# Side-chain edits in a nanobody directed at an anti-sigma-factor antagonist

The target is an anti-sigma-factor antagonist from *Magnetococcus*.

Target sequence, possibly a single domain: MFELHVEGSSARLQLTGDLTIQQAAELKESCVQAVQSGDSLVLNLSGVTRIDLAGLQILCAMHRALVDEGKSLTLQGEIPKPFKETVHIAGFQGCLSADQTRLWK

Starting nanobody, numbered sequentially along the chain: QVQLQESGGGLVAAGGSLRLSCAASGNIDNFIIMGWYRQAPGKERELVASIFINGRTKYADSVKGRFTISRDNAKNTVYLAMASLKPEDTAVYYCAAIPMGFLIPKGDEPSDYDYWGQGTQVTVSS

Folding the sequences together gives this model.
């Protein structure tokens, strides 16, 4: 379940459940709407149970869109261990660092 | 690993100009935000200006119209052109940077920045 809440220039996107190839269309649509909904985005990943390379690529594309528009991106809540492991293995180019501590700042 | 080196500070008369430079060294990706902070004696470190990788800029109200921040992303270098300097601009100026990562902080707080230079003194005489 992907929920977007917009208040003024701030958006909050809550992602729950699986972020895999099977959810890619819904996830992409939610991310596009989040990028377009304000100057800042708060992302909550604490309810994510699984993520694959397709899910990570969609989140990286959202990150790149926010960078291109000069918008902020912060995290709310804890980051699930499977998410951290998949990010490390995938090695996102251009939107992530090899230092995983930076990802969760 | 990553180091920031400021240059261009010094003593200048009121109404004068200076140009600060800050070059990053080390094996680095681009920085999402680079900026300048300053700290006068007895005061907290304050944002002077910041510049996002896409060129978007922010300025402290006290320097708007007098200072210009710019960056050269190919060189990982940020500049601060300072004009119409006032004695109140006297401070140690620090270069700061936020590396690329998934988060995109606003860059408004010193705690947002991972990398800091050693600082360069700017002294404006009356």
């Amino acid at each position: 379940m992907f929920e977007l809440h917009v208040e003024g220039s701030s958006a909050r996107l809550q992602l729950t459940g699986d972020l895999t190839i099977q959810q890619a269309a819904e996830l992409k649509e939610s991310c596009v709407q989040a990028v377009q909904s304000g100057d800042s985005l708060v992302l909550n990943l604490s309810g994510v149970t699984r993520i694959d390379l397709a899910g990570l690529q969609i989140l990286c594309a959202m990150h790149r869109a926010l960078v291109d528009e000069g918008k902020s991106l912060t995290l709310q809540g804890e980051i699930p261990k499977p998410f951290k492991e998949t990010v490390h293995i995938a090695g996102f180019q251009g939107c992530l660092s090899a230092d995983q501590t930076r990802l969760w700042k | 690993q990553v180091q920031l080196q400021e240059s261009g500070g010094g003593l200048v008369a009121a109404g004068g100009s200076l140009r600060l430079s800050c070059a990053a060294s080390g094996n680095i990706d681009n920085f999402i935000i680079m900026g300048w902070y300053r700290q006068a004696p007895g005061k907290e470190r304050e944002l002077v200006a910041s510049i996002f990788i896409n060129g978007r800029t922010k300025y402290a109200d006290s320097v708007k119209g007098r200072f210009t921040i710019s960056r050269d992303n190919a060189k990982n270098t940020v500049y601060l052109a300072m004009a119409s300097l006032k004695p109140e601009d006297t401070a140690v100026y620090y270069c700061a940077a936020i590396p690329m990562g998934f988060l995109i902080p606003k860059g408004d707080e010193p705690s947002d920045y991972d990398y800091w230079g050693q600082g360069t003194q700017v002294t404006v005489s009356s």

All structures and changes in binding described here are predictions, not measurements.

## I32V and I104Y

The variant carrying I32V in CDR1 and I104Y in CDR3 ranks far lower than the starting nanobody, which remains the parent sequence. Binder Ile32 originally touches target Val67. Binder Ile104 lies against target His63, Leu66, Val67, Ser72 and Leu73, with a backbone hydrogen bond to Leu73. The variant has no reliable pose; tyrosine may be too bulky here, but neither edit is isolated.

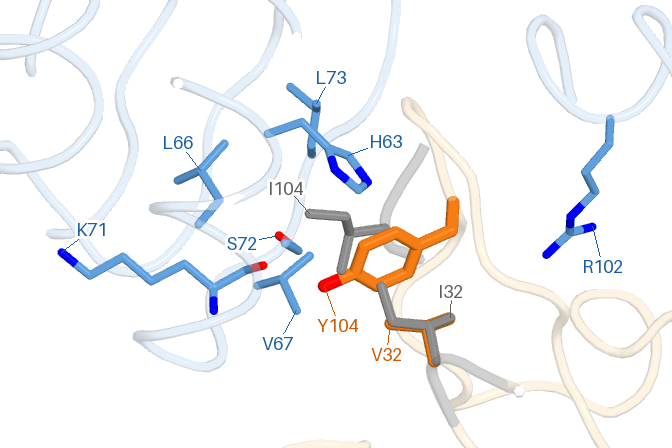
I104Y and I32V overlaid on the parent pose near target His63, Leu66 and Val67, with old side chains gray, new ones orange and target residues blue. Throughout, dashed lines are the polar contacts of just the one model drawn; the text goes by what most predictions agree on, which may be fewer bonds.

## F102L and I104V

Together, F102L and I104V are predicted to be strongly deleterious. In the parent CDR3, Phe102 sits among target Leu43, Leu59, His63, Leu73, Leu96 and Leu103. Both edits shrink hydrophobic side chains and may leave space unfilled, although no dependable complex emerges to show this.

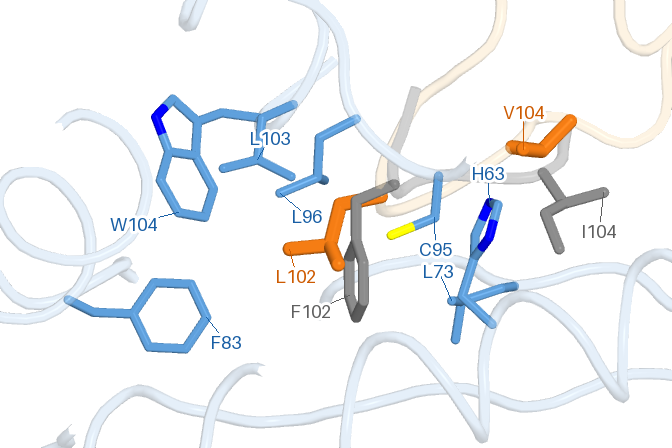
F102L and I104V on the parent pose, near target His63, Leu73 and Leu96.

## F102Y and I104P

With F102Y and I104P, the nanobody is expected to be a much weaker binder, and its placement is uncertain. Tyrosine brings a hydroxyl into the target's leucine-rich pocket. Proline lacks an amide hydrogen and could disrupt backbone pairing with target Leu73. Either edit may be responsible.

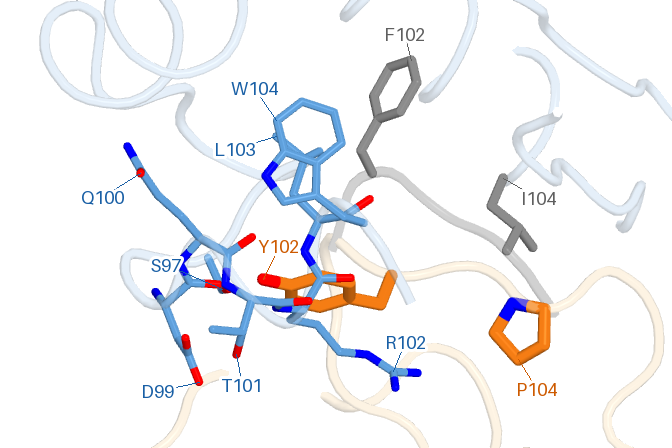
F102Y and I104P on the parent pose, with target Arg102, Leu103 and Trp104.

## P105L and Y113Q

The CDR3 pair P105L and Y113Q ranks far worse. Binder Pro105 only grazes target Ser72, Leu73 and Arg102, and binder Tyr113 hardly reaches target Lys105. Such marginal contacts do not explain the loss of a credible pose; these residues may instead support the loop's shape.

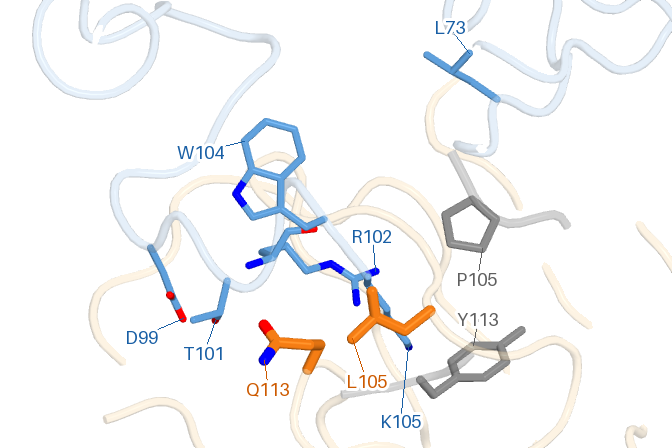
P105L and Y113Q on the parent pose, near target Leu73, Arg102 and Lys105.

## R56Y and P105M

Combining R56Y with P105M underperforms severely in silico, leaving no well-defined complex. The edits replace CDR2 Arg56, which hydrogen-bonds to the backbone of target Gly70, and again remove the CDR3 proline. Lost loop rigidity would fit both proline replacements, but each has a companion edit.

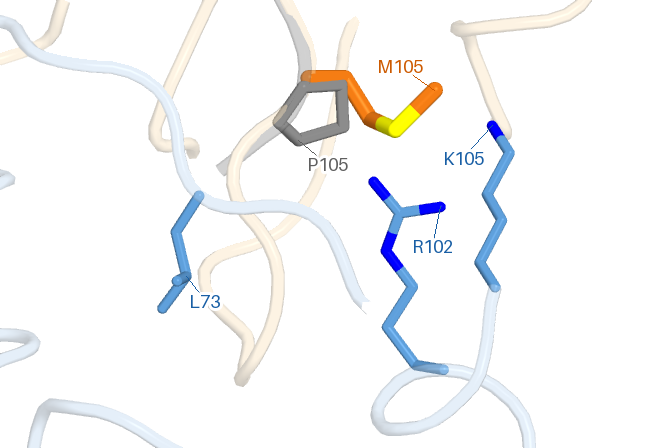
P105M on the parent pose, beside target Leu73, Arg102 and Lys105.

## G101H

On its own, G101H ranks far lower. The backbone of binder Gly101 hydrogen-bonds to target His63, whereas the variant cannot be placed reliably. This part of CDR3 may lack room for a side chain or need glycine's backbone flexibility.

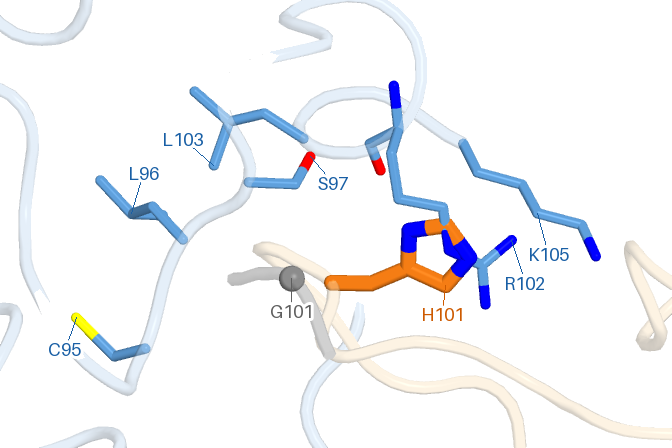
G101H on the parent pose, near target Cys95, Leu96 and Ser97.

## F102L and L103I

The combination of F102L and L103I is predicted to be roughly neutral and is not retained. Binder Leu102 loses target Leu59, Leu73, Leu103 and a backbone bond to Cys95, but reaches Leu75 and Trp104. Binder Ile103 keeps only target Leu75 and Lys105. New contacts may compensate: binder Asp29, Met100 and Lys106 meet target Ser97, Cys95 and Ser72, respectively.

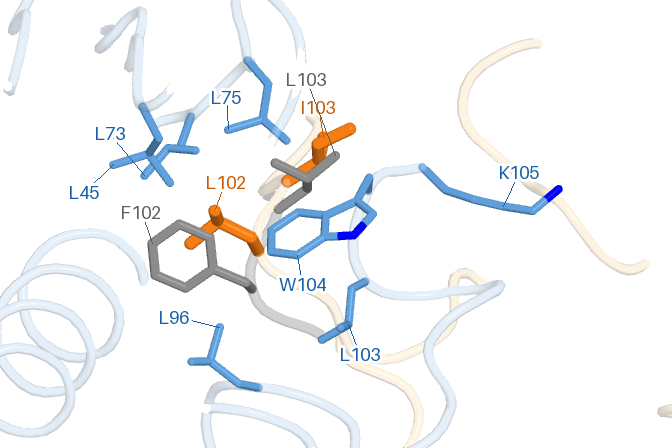
F102L and L103I among target Leu75, Leu96, Trp104 and Lys105.

## I104V

I104V alone is expected to give a far weaker binder, with no convincing pose. Valine is just one carbon smaller, which suggests that isoleucine closely fits the surface between the target helix bearing Leu66 and Val67 and the strand bearing Leu73. This edit could also account for the earlier F102L and I104V result.

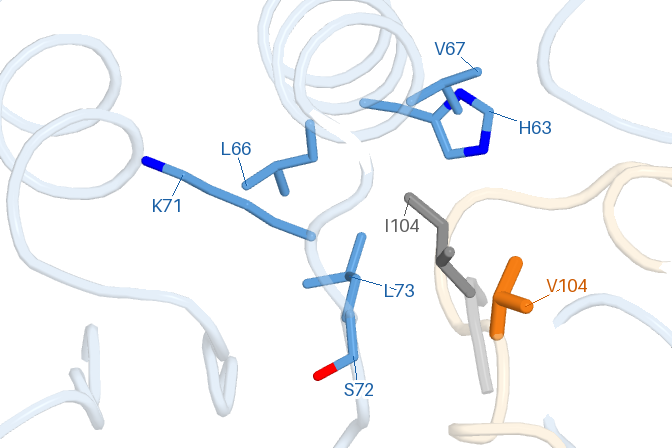
I104V on the parent pose, against target Leu66, Val67 and Leu73.

## L103Q

The L103Q variant outperforms the parent sequence in silico and replaces it. Binder Leu103 rests against target Thr74, Leu75, Leu103 and Lys105. Glutamine keeps the Leu75 and Lys105 packing and hydrogen-bonds to their backbones, while binder Phe102 gains contact with target Leu75. The amide probably helps by satisfying backbone groups that leucine can only cover.

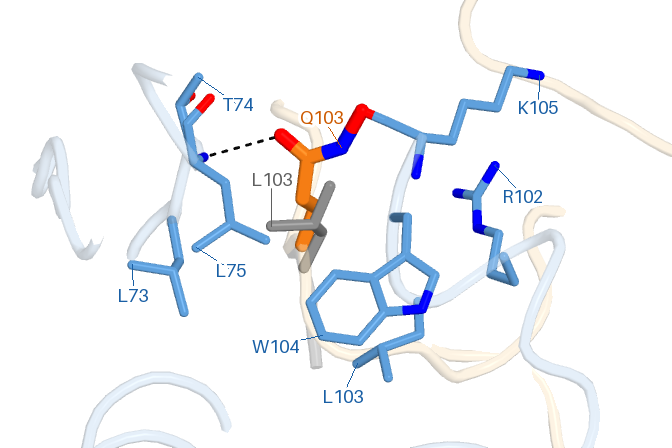
L103Q beside target Thr74, Leu75 and Lys105.

## F102L and K106N

Against the new parent sequence, F102L with K106N ranks worse. Binder Leu102 gives up packing with target Leu43, His63 and Leu73 while gaining Trp104, and binder Met100 picks up target Val67. CDR3 position 106 is peripheral before and after, so poorer pocket filling is the likelier cause.

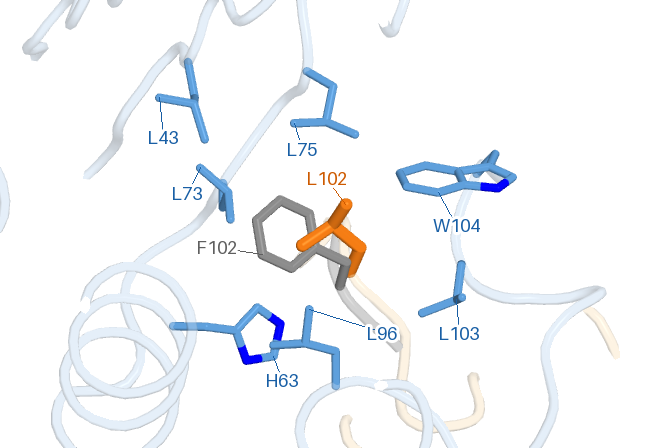
F102L among target Leu43, His63, Leu73 and Leu75.

## F102H and D112H

A strongly deleterious effect is predicted for F102H with D112H, and no trustworthy pose results. Polar histidine probably suits the target's leucines less well than phenylalanine does. CDR3 Asp112 has no persistent target contact, though an indirect effect remains possible.

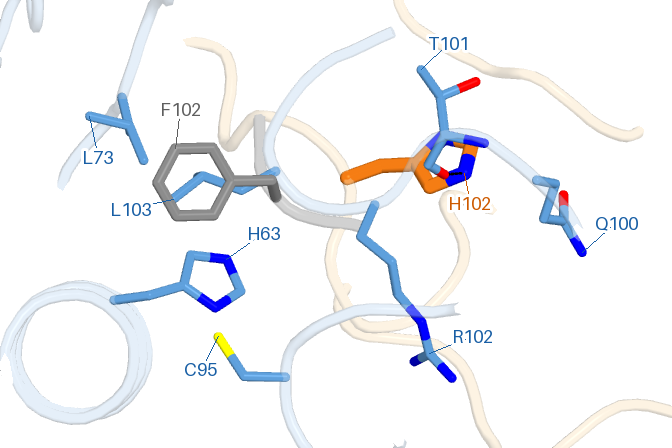
F102H with target His63, Leu73, Cys95 and Leu103.

## F52R and F102Y

The variant with F52R and F102Y ranks higher and becomes the parent sequence. In CDR2, Phe52 touches target Val67 and Gly70; arginine drops Val67 but adds a hydrogen bond to the Gly70 backbone. Binder Tyr102 preserves aromatic packing and bonds to the backbone of target Leu59. Either edit could supply the gain, which comes despite a lost salt bridge between binder Asp114 and target Lys105.

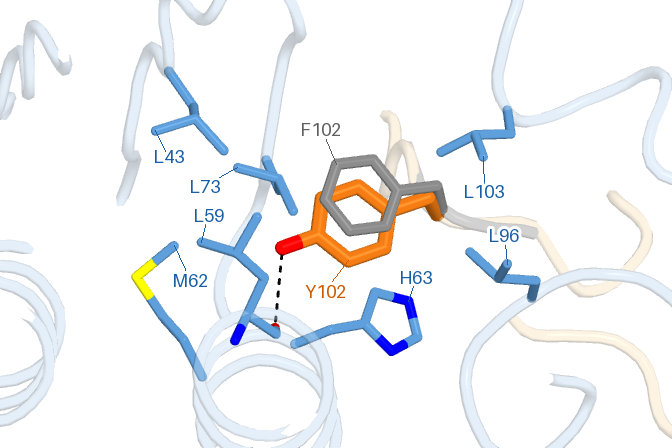
F102Y among target Leu43, Leu59, His63 and Leu73.

## R56K and Y102F

R56K with the reversion Y102F is expected to yield a stronger binder, and both edits are carried forward. Binder Lys56 loses arginine's hydrogen bond and only brushes target Gly70. Binder Phe102 loses the bond to target Leu59 but keeps the pocket packing and adds Trp104. These contacts do not clearly explain the gain, though the hydroxyl appears dispensable.

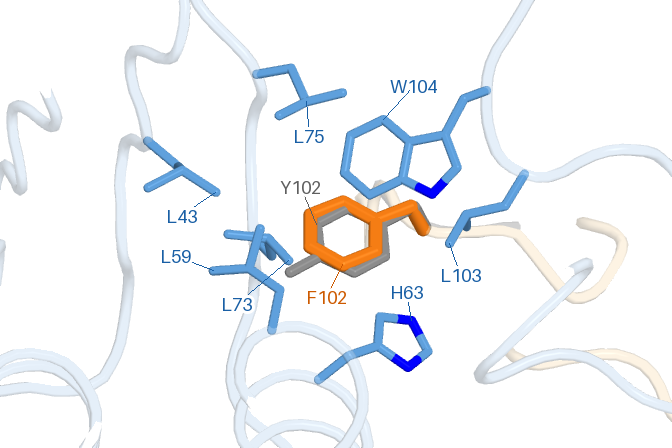
Y102F among target Leu43, Leu59, Leu75 and Trp104.

## I104N

The single edit I104N ranks far worse, and the bound arrangement becomes uncertain. Asparagine probably cannot replace isoleucine's hydrophobic packing against target Leu66, Val67 and Leu73, and burying an unpaired amide is costly.

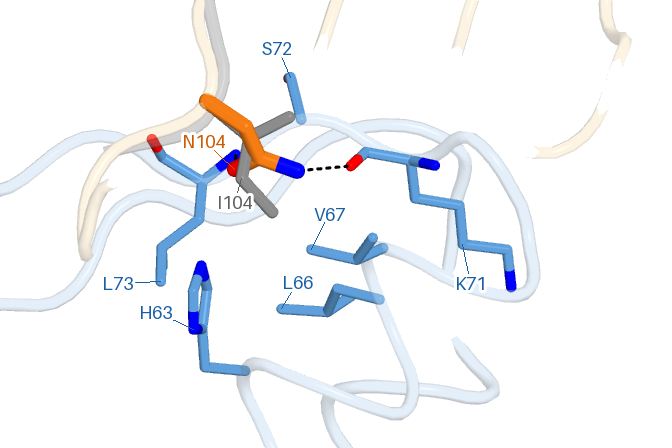
I104N beside target Leu66, Val67 and Leu73.

## G101A and F102I

Pairing G101A with F102I underperforms by a wide margin in silico. Both positions keep their backbone bonds to target His63, but binder Ile102 packs only against target Leu75, Leu103 and Trp104. Binder Met100 gains target Val67, while binder Asp29 loses its bond to the backbone of target Ala98. An underfilled pocket, a loop strained by alanine, or both could be responsible.

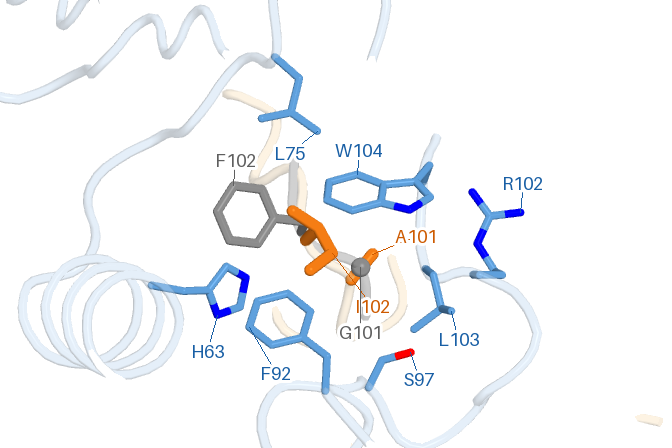
F102I and G101A near target His63, Leu75, Leu103 and Trp104.

## I32L and F102L

I32L with F102L is predicted to be deleterious. Binder Leu32 still touches target Val67, but binder Leu102 retains packing only with target Leu75 and Trp104. The bond from binder Asp29 to target Ala98 also disappears. Losing the aromatic ring is the more plausible cause, though it is not isolated.

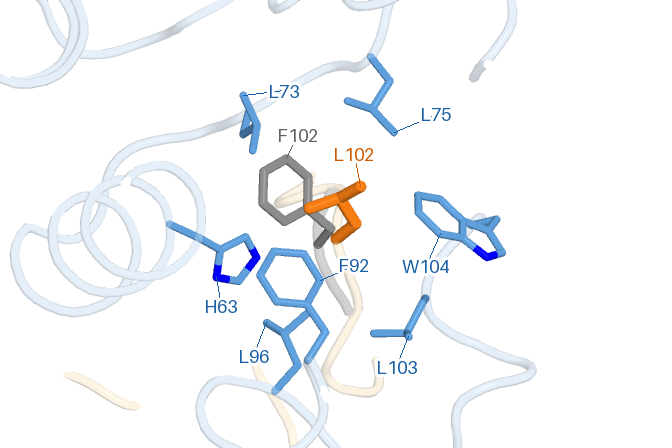
F102L near target His63, Leu75 and Trp104.

## The combined edits F52R, R56K and L103Q

The best design carries F52R, R56K and L103Q. It ranks far higher than the starting nanobody, and its interface is modelled with confidence.

Final sequence: QVQLQESGGGLVAAGGSLRLSCAASGNIDNFIIMGWYRQAPGKERELVASIRINGKTKYADSVKGRFTISRDNAKNTVYLAMASLKPEDTAVYYCAAIPMGFQIPKGDEPSDYDYWGQGTQVTVSS

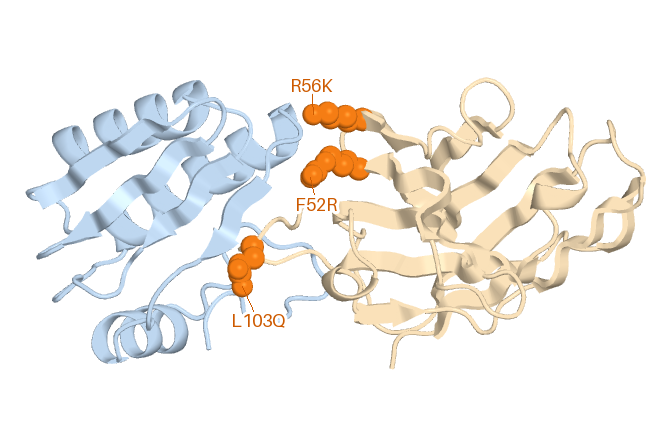
The final complex, with the target pale blue, the binder pale orange and the F52R, R56K and L103Q side chains as orange spheres.

The predictions favor an interface carried by binder residues 101 to 104. Glycine at 101 bonds through its backbone to target His63, and an aromatic ring at 102, phenylalanine or possibly tyrosine, fills the leucine-rich pocket. Glutamine at 103 bonds to the backbone of target Leu75, while isoleucine at 104 fits between helix and strand and pairs with target Leu73.

Around this core, binder Asp29 and Asn54 bond to the backbones of target Ala98 and Asp68, and binder Ile32 covers target Val67. Binder Arg52 and Lys56, near target Gly70, are favored only as parts of paired edits.

The predictions argue against histidine at 101 and against smaller or polar residues at 104, where even valine is costly. Variants with leucine, isoleucine or histidine at 102 are neutral at best, and those replacing Pro105 rank far lower, although all of these carry a second edit.